# Mutations in a nanobody designed against a Clostridium Imm63 family immunity protein

The target is an Imm63 family immunity protein from Clostridium, or possibly one domain of it: MKKSAYHYVISEKRQEIKHQVTKNLDELLYSTFKYITFEMACDYEVRNRMEGQDFRRLLFNKQLELINLISEEFSLLLKTEIEVILKKYPFKD

The starting nanobody (VHH), numbered sequentially rather than by an antibody scheme, is: QVQLQESGGGLVQAGGSLRLSCAASGSEFDFILMTWYRQAPGKQREWVATMRSTGKTLYASSVEGRFTLSRDNAKNTVYLQMNSLKPEDTAVYYCNLRPPGGEYWGQGTQVTVSS

This is the structural model for those sequences.
């Protein structure tokens, strides 16, 4: 009884530690690729500026396109963040 | 609201230098992009240089190595140092500052480079 309970506790702790490390890595990767794709989207927008529309249309669309090439899950997360931004600062065109 | 004041334009000989300034005033200075554009008579507006909020800079190939962006956060001012100027650099230079929810333009400052 005690030995079996001890093995269960150790196994659950190892699984939780592995899950937490994986979650932290995913968060780091998302933050990293969000930054990289934002820089690339900024570069794209300034070189391809479309007059007469909110500059964020081209920037956000390009960033979403780029991050989706890396991970569809990251693209969905970024889309949610962009929706929050646009609720506060709607497009002005 | 943000107001932009550009300065530092003028007439200069080819090979000379000018320093453009773009001073921001108003209530909010959390700019994500700080950009200079230029427009010569009869031409489309051309991108020149951009600084991101991180301080990273990007330059059009026609000016790279000759122009340098910098920022003074205490003065909310962006500078464009223009060295080795050429007659082809003659244009009205426009400062463009972009906070998260907006985009602001200066009125432009004339730069004329004589041969």
């Amino acid at each position: 009884m005690k030995k079996s309970a001890y093995h269960y506790v150790i196994s659950e702790k190892r699984q939780e530690i592995k899950h937490q490390v994986t979650k932290n890595l995913d968060e780091l990767l998302y933050s990293t690729f969000k930054y990289i794709t934002f820089e690339m989207a900024c570069d794209y927008e300034v070189r391809n500026r479309m007059e007469g529309q909110d500059f964020r249309r081209l920037l956000f669309n390009k960033q979403l396109e780029l991050i989706n090439l890396i991970s569809e899950e990251f693209s969905l997360l970024l889309k949610t963040e962009i929706e929050v931004i646009l609720k506060k600062y709607p497009f002005k065109d | 609201q943000v107001q932009l004041q550009e300065s530092g334009g003028g007439l200069v000989q080819a090979g000379g230098s000018l320093r453009l300034s773009c001073a921001a005033s108003g209530s909010e200075f959390d700019f994500i992009l700080m950009t200079w554009y230029r427009q010569a008579p009869g031409k489309q507006r051309e991108w020149v240089a951009t600084m991101r909020s991180t301080g990273k800079t990007l330059y059009a190939s026609s000016v790279e190595g000759r122009f340098t962006l910098s920022r003074d956060n205490a003065k909310n001012t962006v500078y464009l140092q223009m060295n080795s100027l050429k007659p082809e650099d003659t244009a009205v230079y426009y400062c463009n500052l972009r906070p998260p929810g907006g985009e602001y333009w200066g009125q432009g400052t004339q730069v004329t480079v004589s041969s």

All structures and effects on binding come from structure prediction and are plausible estimates, not measurements.

Trial 1. R98Y, in CDR3, is predicted to diminish binding greatly. Binder R98 forms a salt bridge with target E45 and rests against target F55, although it lies near the like charge of target R49. The mutant cannot be placed on the target with confidence, which suggests that the salt bridge matters more than the nearby repulsion.

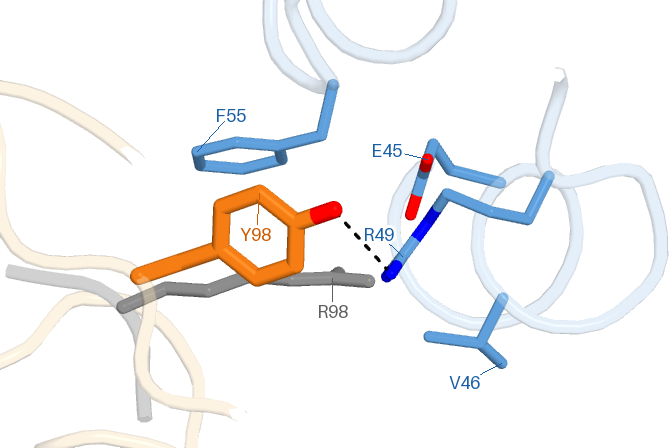
R98Y with target E45, V46, R49 and F55, showing the old side chain in gray, the new one in orange and target residues in blue. Only one of the repeated predictions is pictured each time, with dashes for its possible hydrogen bonds; the text goes by what most predictions agree on, which may be fewer bonds.

Trial 2. With I32M, in CDR1, predicted binding is essentially unchanged, and I32 stays. The side chain trades target F55 for target F38, while binder T50 loses touch with target V46. Exchanging one aromatic partner for another appears to offer no net advantage.

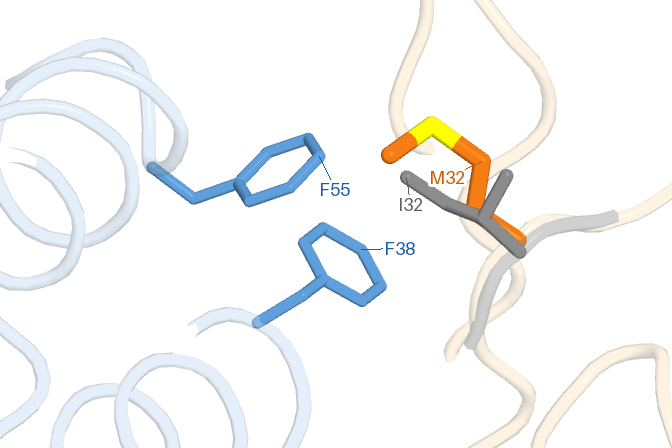
I32M with target F38 and F55.

Trial 3. The CDR3 pair R98Y and E103D ranks far worse. The original residues form salt bridges with target E45 and R49, respectively, and the mutant has no reliable modelled placement. Shortening the acid at binder position 103 does not rescue R98Y.

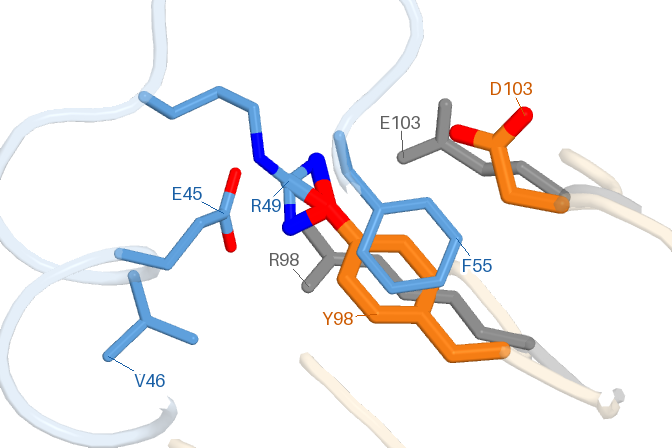
R98Y and E103D with target E45, V46, R49 and F55.

Trial 4. Combining I32E with E103D gives a predicted loss. Binder position 32 leaves target F55 and only grazes F38, while binder D103 lies against F55 without the salt bridge to target R49. A charge may suit the aromatic patch poorly, or aspartate may be too short to reach the arginine.

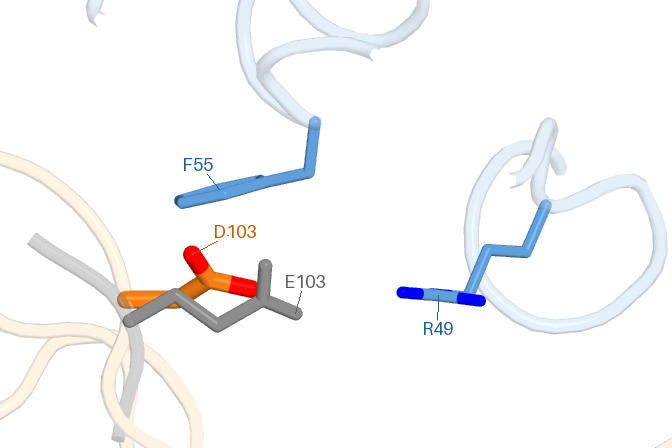
E103D with target R49 and F55.

Trial 5. P99L and G101S, in CDR3, are predicted to boost binding, and both are carried forward. Binder S101 keeps the backbone hydrogen bond to target K92 and adds packing against target Y89. Binder L99, like the proline, only brushes the target. Elsewhere, binder R52 gains a salt bridge to target D43, while framework contacts with target R47 and R49 are lost. The Y89 contact may help, but neither mutation is tested alone.

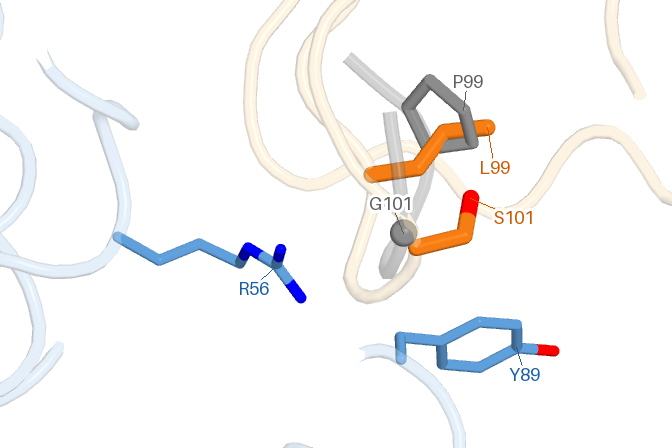
P99L and G101S with target R56 and Y89.

Trial 6. R98E with S101I is predicted to destabilize the complex severely. No dependable arrangement emerges, so the new contacts are unknown. An acid replacing binder R98 would presumably repel its former partner, target E45, and isoleucine may be too bulky where serine meets target Y89.

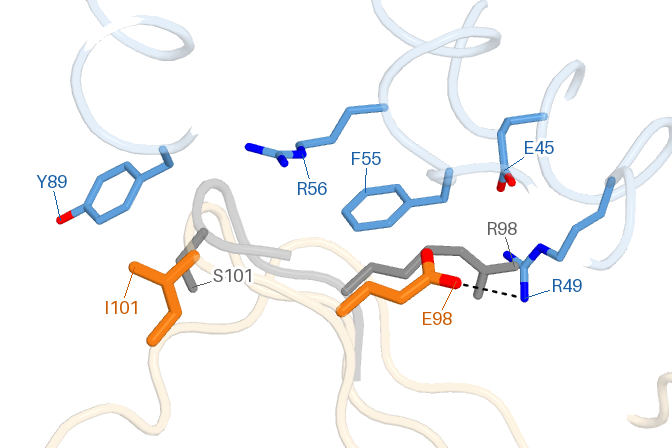
R98E and S101I with target E45, R49, F55, R56 and Y89.

Trial 7. R52I, in CDR2, improves predicted binding and joins the best design so far. The arginine's salt bridges with target E39 and D43 give way to isoleucine packing against target F38, E39 and C42. Nearby, binder T54 gains contact with F38 and a hydrogen bond to E39. Exposed salt bridges compete with water, so a compact hydrophobic residue that lets its neighbor engage the helix may be worth more.

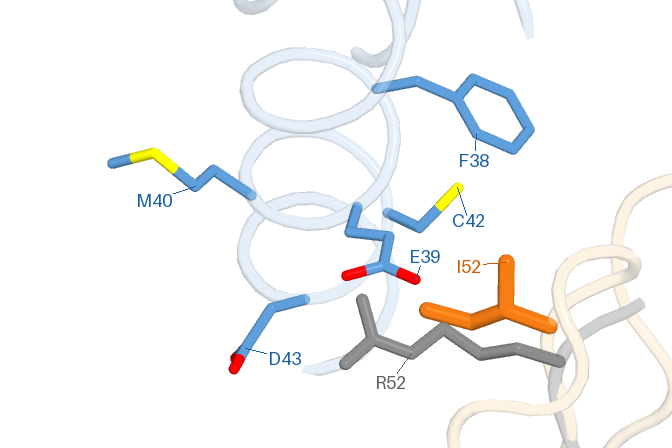
R52I with target F38, E39, C42 and D43.

Trial 8. E28K in CDR1 and L58M in CDR2 leave the ranking about the same and are not kept. Binder position 28 loses a marginal contact with target Y89, while binder M58 retains target D43 and also reaches V46. Both positions seem tolerant, unless their effects cancel.

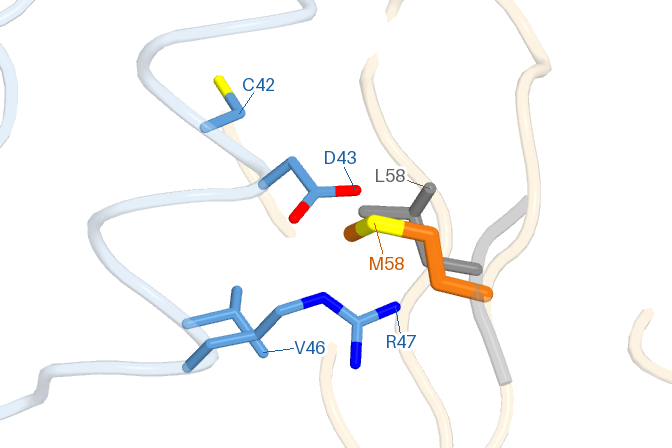
L58M with target C42, D43, V46 and R47.

Trial 9. K56H, in CDR2, together with R98Y brings a large predicted loss. Binder H56 touches target E39 as the lysine does. Binder Y98 lies against target R49 and F55 and hydrogen-bonds to R49, but the salt bridge to target E45 is gone. Binder P100 also loses its backbone hydrogen bond to target R56, and S101 its contact with target Y89. Given trial 1, R98Y is the likelier cause.

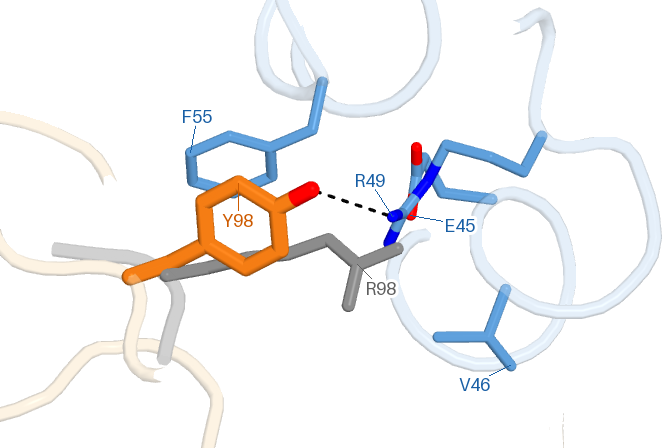
R98Y with target E45, V46, R49 and F55.

Trial 10. L33M, in CDR1, plus R98F ranks worse than the best design so far. Binder M33 extends from target C42 to V46 and F55, and binder F98 sits against target R49 and F55. The broader hydrophobic contact apparently cannot replace the charge pairing with target E45.

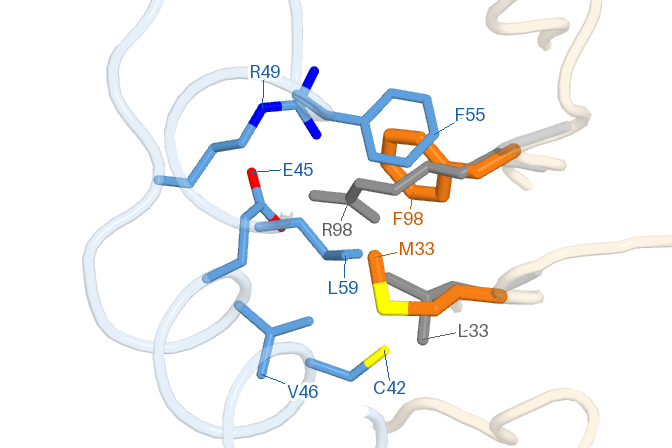
L33M and R98F with target C42, E45, V46, R49 and F55.

Trial 11. With R98F alone, predicted binding is reduced. The ring keeps target F55 and meets target R49 without charge repulsion, but cannot pair with E45. As in trial 9, CDR3 contacts with target R56 and Y89 are lost, so binder R98 may also help position the loop.

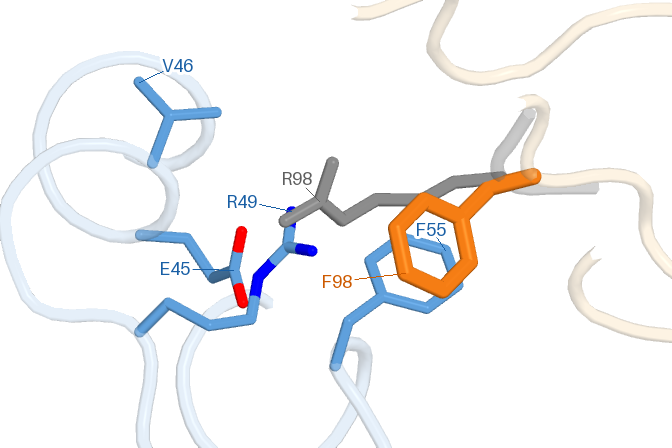
R98F with target E45, V46, R49 and F55.

Trial 12. T54W in CDR2 and G102L in CDR3 are predicted to diminish binding sharply. Binder W54 preserves the threonine's contacts with target Y35, F38 and E39, including the hydrogen bond. Binder L102 presses on target K92, which glycine only skims. These contacts do not explain the loss.

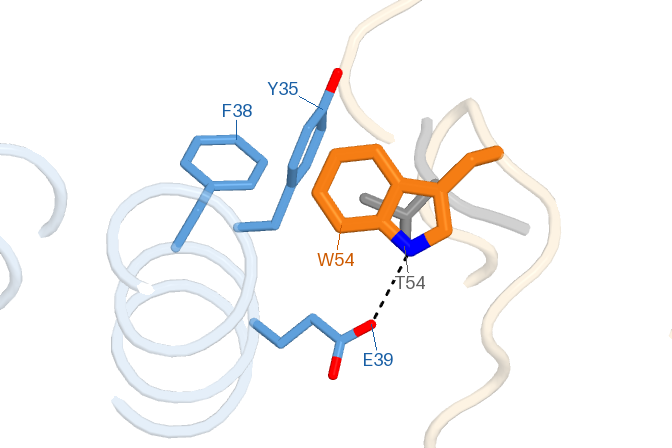
T54W with target Y35, F38 and E39.

Trial 13. R98Y with Y104F, also in CDR3, ranks far worse. Binder Y98 again exchanges the salt bridge to target E45 for a hydrogen bond to target R49, and binder position 104 loses a faint contact with target K92. Framework R45 also loses its salt bridge to target E51. The outcome matches the earlier R98Y designs, leaving the effect of Y104F unresolved.

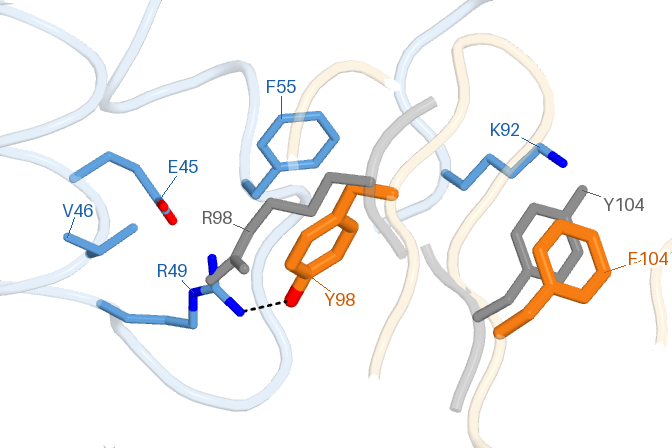
R98Y and Y104F with target E45, R49, F55 and K92.

Trial 14. The CDR2 mutations T50D and K56R greatly reduce predicted binding. The new arginine stays on target E39 and adds a salt bridge to target D43, but binder T54 and L58 lose contact with target F38 and D43, respectively. Binder D50 remains against target V46, where shielding a carboxylate from water could be costly.

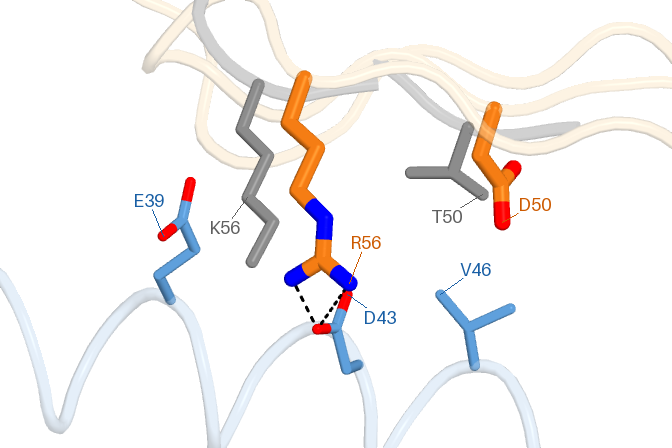
T50D and K56R with target E39, D43 and V46.

Trial 15. T54N with E103Y is predicted to destabilize the complex strongly. Binder N54 hydrogen-bonds to target Y35 and E39 but no longer touches F38. Binder Y103 hydrogen-bonds to target R49 and the F55 backbone, giving up the salt bridge to R49. The added hydrogen bonds seem not to repay the lost packing, the lost charge, or both.

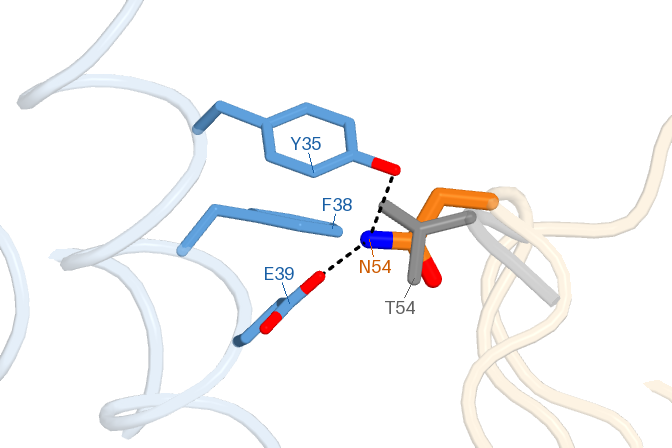
T54N with target Y35, F38 and E39.

Trial 16. L99M and P100V, in CDR3, yield a predicted gain and are both kept. Binder V100 retains the backbone hydrogen bond to target R56 and the contact with target Y89, and now also reaches target I85. Binder M99 still only grazes target F55 and R56. In CDR2, K56 gains a salt bridge to target D43, while I52 loses target F38 and E39. Fuller hydrophobic packing by valine is a plausible cause, though it is not isolated.

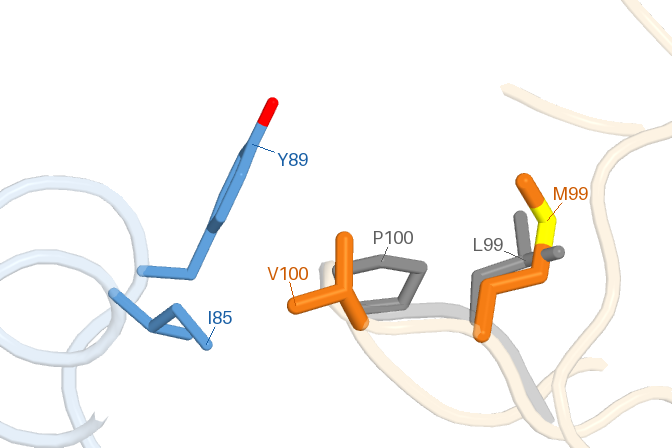
L99M and P100V with target I85 and Y89.

Trial 17. T50E with G102F ranks worse and is not kept. Binder E50 stays on target V46 and gains a salt bridge to target R49, while binder F102 settles against target D54 and K92. However, binder R45 loses its salt bridge to target E51, and binder T54 its contact with target F38. Those losses, an acid beside V46 or the removal of a flexible glycine may outweigh the additions.

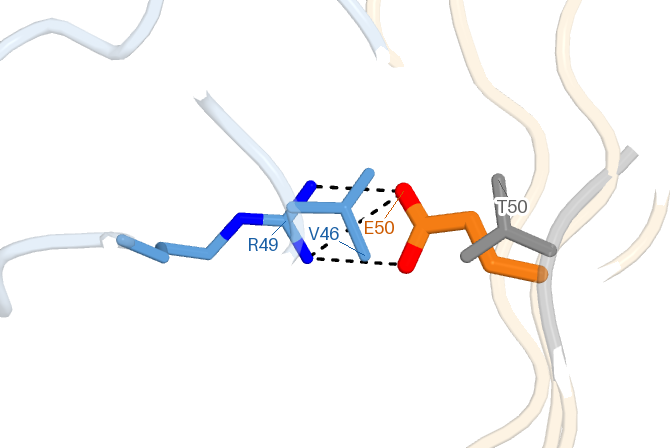
T50E with target V46 and R49.

The best design overall carries R52I, P99M, P100V and G101S. It ranks far better than the start and has a confidently predicted interface. Its sequence is: QVQLQESGGGLVQAGGSLRLSCAASGSEFDFILMTWYRQAPGKQREWVATMISTGKTLYASSVEGRFTLSRDNAKNTVYLQMNSLKPEDTAVYYCNLRMVSGEYWGQGTQVTVSS

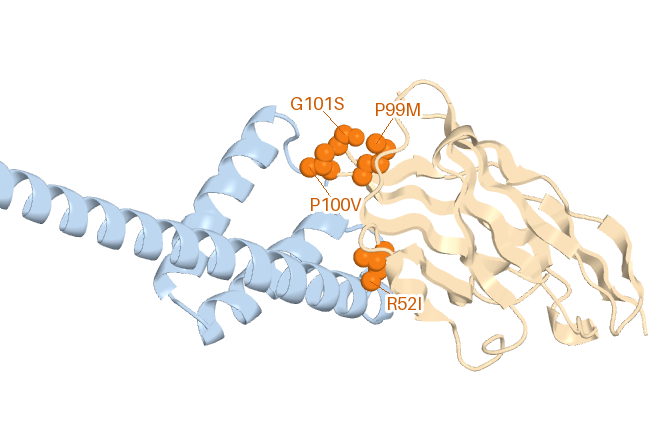
The final complex, with the target in pale blue, the binder in pale orange and side chains that differ from the start as orange spheres.

For this target, the predictions favor a CDR3 that combines charge pairing with close packing. Binder R98 and E103 pair with target E45 and R49, respectively, and both rest on target F55. Modest side chains, V100 and S101, cover target I85 and Y89 while their backbones hydrogen-bond to target R56 and K92.

Along the target helix from Y35 to V46, the predictions favor hydrophobic or compact residues: binder I52 rather than arginine at target C42, supported by binder I32, L33, W47 and T50. Binder T54 supplies both packing and a hydrogen bond to target E39, and binder K56 and R45 complement target D43 and E51.

The predictions most consistently disfavor replacing binder R98, particularly with an aromatic residue. On the weaker evidence of paired mutations, they also disfavor acids at binder positions 32, 50 and 98, bulky residues in place of G102, and the tested replacements of T54 and E103.